# Mutating a minibinder against NAD(P)H-quinone oxidoreductase subunit O

The target was NAD(P)H-quinone oxidoreductase subunit O from *Thermosynechococcus vestitus*.

Target sequence: MAIKKGDLVKVVAEKLANSLEALASDHRYPPYLFEGRGEVVDIRGDYAQIKFPVPTPTVWLRLDQLEVAQ

Starting binder: PEELIKRLEEIASPDYNQKQLHKALKTLLGFIKASNAKFVKEMSKDLLEEIIAEFDKAEKEGRSVSEDYAMMAIRNAKLAALLFIEELKNQ

Predicted complex (target, then binder):
């Protein structure tokens, strides 16, 4: 099922670690990224902007690193 | 452009100074805004402006942003810089 604005999503940790290693360099992400759910607030190309219920910036993640959460 | 990659590698360090991160964010936004990289502008400009504004506010209040905030700011900046460079190469 295609991810769209307003969907709740969760990060697929294995896919994030494998594809973002060059981007992040040290693998230190806040636990909420893997344990929680975020809302899709925008989609651009292969990327979705995700808002987690925490006081941090939204984050752009690849669509193939996300799955719909029910 | 390659200067941005070097800066981003430096800010990945666990001991990176938040003042240096603040400067790197402003420099990156400046390069993106001055460029013809439309996709990265549309994706990243508003988010980077929001992040920079939060660092500006923290500085005025004599505090640091939280560690989680800084980690996510770094990640967003590194992604934006990599996409920026890739977009320029493909033009």
């Amino acid at each position: 099922m295609a991810i769209k604005k307003g969907d709740l999503v969760k990060v697929v940790a294995e896919k994030l670690a494998n594809s973002l290693e060059a981007l992040a360099s040290d693998h230190r992400y806040p636990p909420y990224l893997f344990e929680g759910r975020g809302e899709v607030v925008d989609i651009r190309g292969d990327y979705a902007q995700i808002k987690f219920p925490v006081p941090t910036p939204t984050v752009w993640l690849r669509l193939d690193q996300l799955e719909v959460a029910q | 452009p390659e200067e941005l990659i070097k800066r981003l590698e430096e800010i990945a360090s666990p001991d990176y100074n938040q003042k240096q991160l603040h400067k790197a964010l402003k420099t990156l936004l400046g390069f993106i805004k001055a460029s013809n990289a439309k996709f990265v502008k549309e994706m990243s400009k508003d988010l980077l402006e929001e992040i920079i504004a939060e660092f500006d506010k923290a500085e005025k209040e004599g505090r640091s942003v939280s560690e989680d905030y800084a980690m996510m700011a770094i990640r967003n900046a590194k992604l934006a810089a990599l996409l920026f460079i890739e977009e320029l190469k493909n033009q």

Every structure and binding effect described here was computed, not measured.

## 1. Positions 42 and 68

With E to D at position 42 and D to E at position 68, the binder was predicted to be on par with its parent, the starting sequence. The shorter side chain at 42, in helix 3, lost its salt bridge to target R44. The longer one at 68, in helix 4, shifted from target P30 to Y32 and T56. The effects may have been small or may have cancelled. Neither mutation was kept.

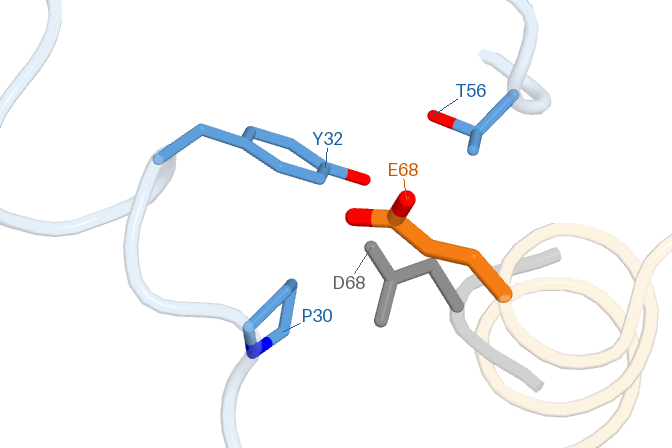
D to E at position 68, with the old side chain gray, the new one orange, and target P30, Y32 and T56 blue. Throughout, dashed lines are the polar contacts of just the one model drawn; the text counts only contacts that most of the models share.

## 2. Positions 10, 14 and 27

E to V at position 10, P to G at position 14 and T to I at position 27 gave a large increase in predicted binding. None of the new residues consistently touched the target, and loop position 14 lost its contact with target R28. Along helix 4, however, binder R75 left target Y29 for A24 and a hydrogen bond to S25, while binder K78 gained a salt bridge to target D26. A more flexible loop or altered helix packing may have reseated the binder. All three mutations were carried forward.

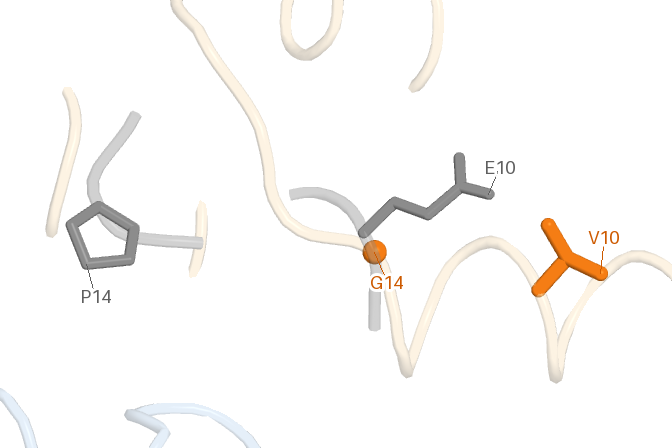
P to G at position 14 and E to V at position 10, with the old binder overlaid on the new pose.

## 3. Positions 39 and 42

After F to N at position 39 and E to Y at position 42, the modelled association seemed to hold. Binder F39 had rested against target R44 and Y47, whereas asparagine hydrogen-bonded to R44. The tyrosine replaced a salt bridge to target R44 with packing and a hydrogen bond to target D42. This looked like an even trade, and the parent stayed.

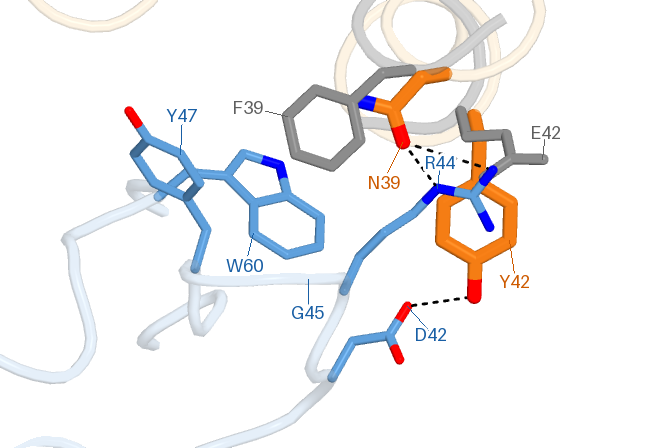
F to N at position 39 and E to Y at position 42, near target D42, R44 and Y47.

## 4. Position 68

With D to Y at position 68, the binder outperformed the parent in the predictions. Aspartate had only grazed the target, but tyrosine lay against target P30, P31 and Y32. Aromatic rings pack well on prolines and other aromatics, which probably explains why it suited this patch better than a short, charged side chain. This design became the parent.

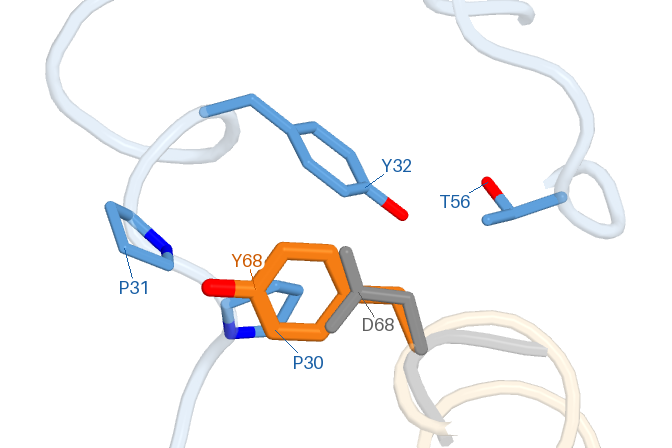
D to Y at position 68, beside target P30, P31, Y32 and T56.

## 5. Positions 14, 68 and 75

The design with G to P at position 14, Y to D at position 68 and R to Y at position 75 was predicted to bind more loosely than the parent. Position 68 lost target P30 and P31. Binder Y75 reached target E21 but lacked arginine's hydrogen bond to S25. Undoing the previous gain plausibly contributed, although the other mutations may have too. None was kept.

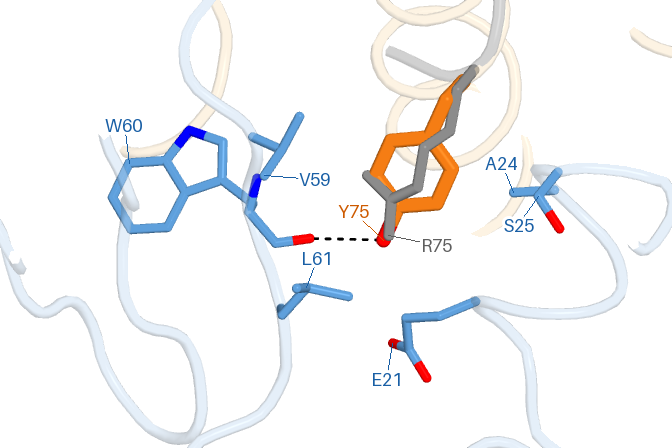
R to Y at position 75, among target E21, A24, S25, V59 and W60.

## 6. Positions 42 and 72

E to Y at position 42 and M to N at position 72 brought a large decrease in computed binding. Binder M72 had nestled among target P30, P57 and V59. Asparagine made hydrogen bonds to target Y32 and the P57 backbone, but gave up P30 and V59. Binder Y42, which engaged target R44, had been tolerated in design 3, so lost nonpolar packing at 72 was the likelier cause. The parent stayed.

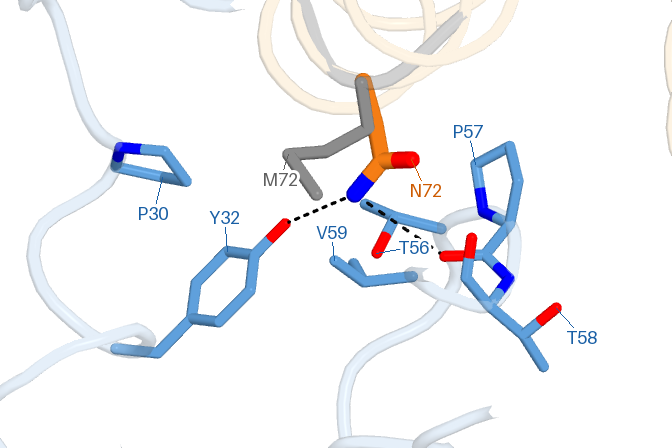
M to N at position 72, with target P30, Y32, P57 and V59.

## 7. Positions 78 and 83

With K to F at position 78 and L to G at position 83, the predicted association deteriorated sharply. The binder could not be placed reliably, leaving only the old contacts as clues. Phenylalanine could not replace lysine's salt bridge to target D26. Glycine removed the side chain that had touched target Y47 and may have destabilized helix 4. Both mutations were dropped.

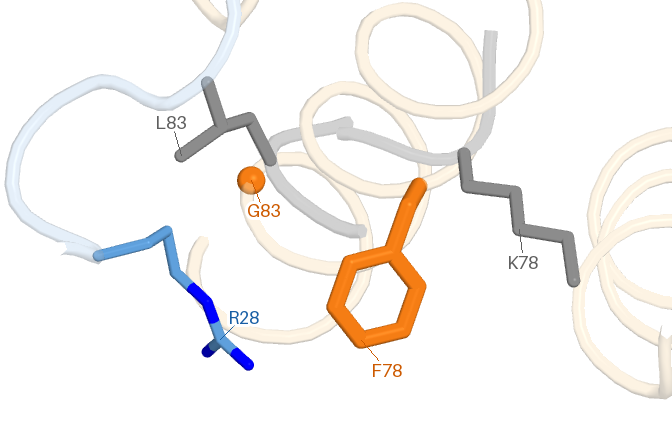
K to F at position 78 and L to G at position 83, with target R28 and the old binder overlaid on the new pose.

## 8. Positions 47, 78 and 86

Carrying L to Y at position 47, K to V at position 78 and E to Y at position 86, the binder was predicted to fall far short of the parent. Binder Y47 gained packing against target W60, but position 86 lost target L20. Position 78 exchanged target A24 and the D26 salt bridge for contact with E21. The design was discarded, and again suggested, without proof, that the lysine mattered.

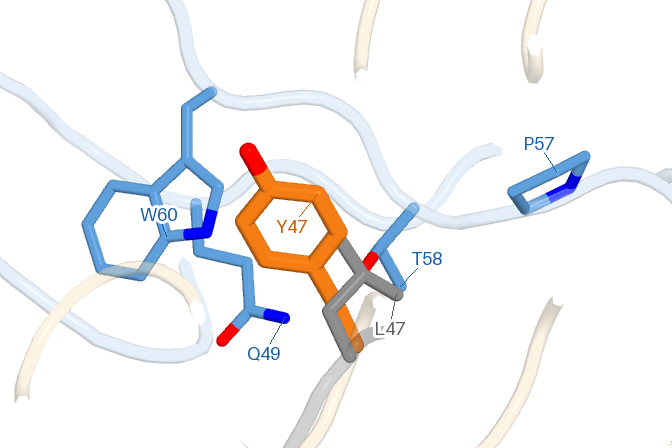
L to Y at position 47, near target Q49, P57, T58 and W60.

## 9. Positions 43, 69 and 82

M to F at position 43, Y to L at position 69 and L to I at position 82 made a binder expected to be much looser than the parent. No trustworthy pose emerged. In the parent, M43 had contacted target Y47 and W60, position 69 had covered target T56 and P57, and position 82 had met target L20, L23 and A24. All the replacements were hydrophobic, so shape may have been the problem. None was retained.

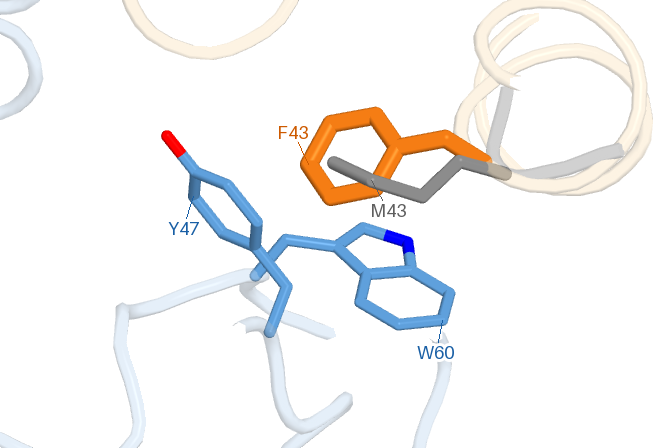
M to F at position 43, beside target Y47 and W60.

## 10. Positions 43, 69 and 79

For M to F at position 43, Y to I at position 69 and L to M at position 79, computed binding fell steeply. Binder L79 had touched target L20 and A24, but the new pose was too uncertain to interpret. Like design 9, this one put a rigid ring at 43 and removed one at 69, making those changes the main suspects. The parent was unchanged.

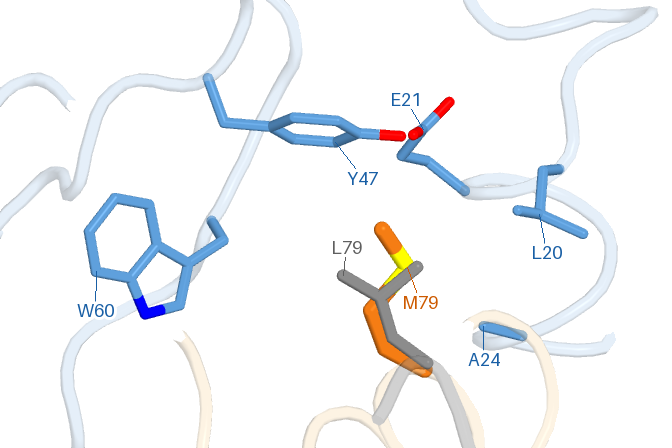
L to M at position 79, with target L20, E21, A24, Y47 and W60.

## 11. Positions 75 and 79

With R to M at position 75 and L to M at position 79, the modelled association seemed to improve slightly. Binder M75 lost arginine's hydrogen bonds to target S25 and the W60 backbone, but kept its packing and added E21. Position 79 left target L20, retained A24 and gained E21 and W60. Flexible, nonpolar side chains may have fitted this surface without the cost of burying a charge. The pair was carried forward.

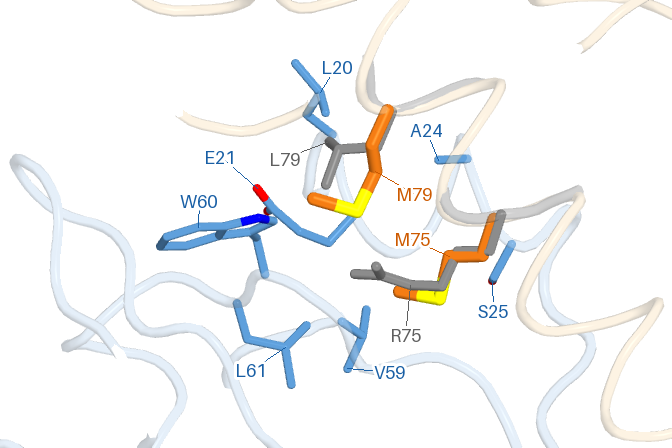
R to M at position 75 and L to M at position 79, facing target E21, A24, S25, V59 and W60.

## 12. Positions 14 and 75

With G to P at position 14 and M to Y at position 75, the binder badly underperformed the parent in the predictions. Proline made no lasting target contact. Tyrosine lost target A24 but reached Y29, L61 and the W60 backbone, while the salt bridges to target R44 and D26 disappeared. Either the bulky ring or the stiffer loop could have shifted the binder. Neither was kept.

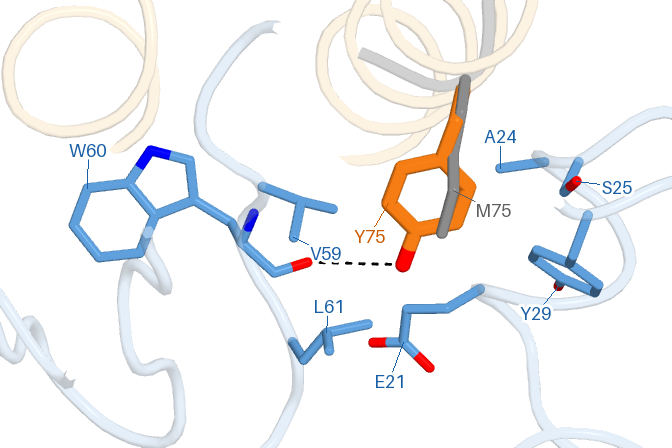
M to Y at position 75, among target A24, Y29, V59, W60 and L61.

## 13. Positions 42, 75 and 76

E to Q at position 42, M to K at position 75 and N to T at position 76 left the binder far looser than the parent, as modelled. Glutamine lost the salt bridge to target R44, and threonine lost the hydrogen bond to the target's T58 backbone. Lysine left methionine's patch for target H27 and Y29. With several anchors gone together, no single cause stood out. The parent stayed.

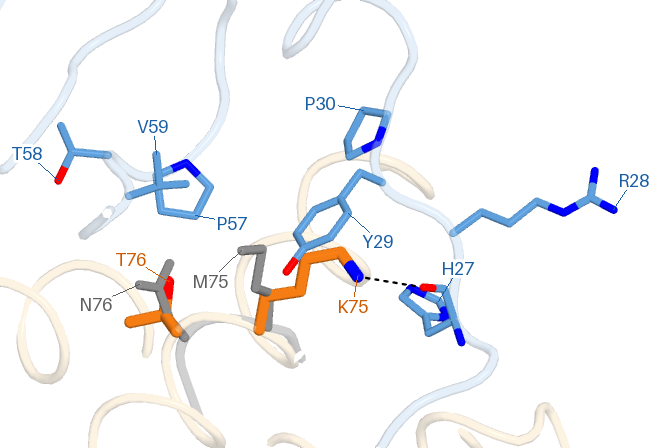
M to K at position 75 and N to T at position 76, near target H27, Y29, T58 and V59.

## 14. Positions 43 and 79

M to N at position 43 and M to R at position 79 produced a large drop in predicted binding. Binder N43 kept the backbone hydrogen bond to target W60 but no longer packed against Y47 or W60. Arginine touched both rings and paired with target E21, while the salt bridge to target R44 was lost. The new contacts apparently could not make up for the old ones, and the design was discarded.

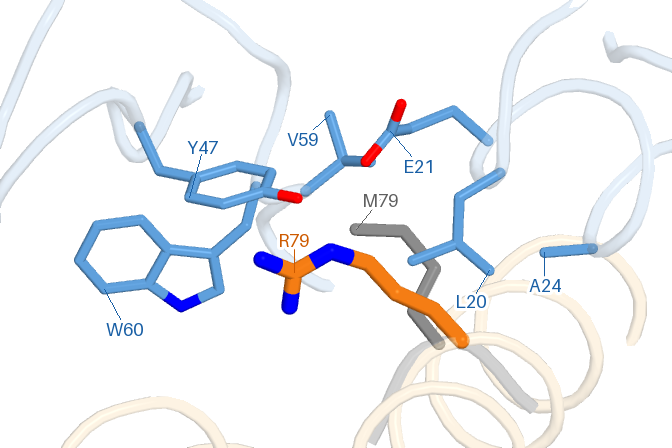
M to R at position 79, with target E21, A24, Y47 and W60.

## What this target wants from a binder

Design 11 was the best overall, predicted to bind far better than the start. It carried V10, G14, I27, Y68, M75 and M79.

Final binder: PEELIKRLEVIASGDYNQKQLHKALKILLGFIKASNAKFVKEMSKDLLEEIIAEFDKAEKEGRSVSEYYAMMAIMNAKMAALLFIEELKNQ

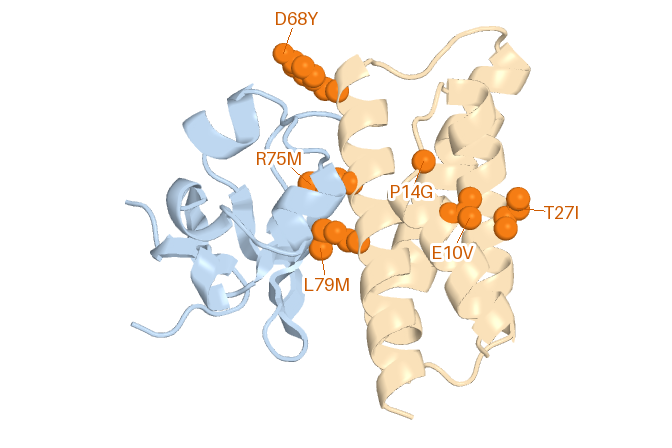
The final complex, with the target pale blue, the binder pale orange and the mutated side chains as orange spheres.

The predictions favored a largely nonpolar face on binder helices 3 and 4. The clearest preference, and the only one isolated, was for tyrosine at 68 against target P30, P31 and Y32. Flexible methionines appeared to suit position 43 (on target Y47 and W60), position 72 (on target P30, P57 and V59) and positions 75 and 79 (around target E21 and A24). Binder Y69, L82 and L83 extended that packing.

The favored polar contacts joined binder K78 to target D26 and binder N76 to the target's T58 backbone, while binder F39 and E42 seemed more replaceable. Binder V10, G14 and I27 helped greatly as a group, apparently indirectly.

Although these changes came in combinations, the predictions argued against short polar residues at 43 or 72, rings at 43 or 75, proline at 14, glycine at 83, and giving up binder Y69 or K78. New hydrogen bonds and salt bridges did not lift any design that sacrificed methionine packing.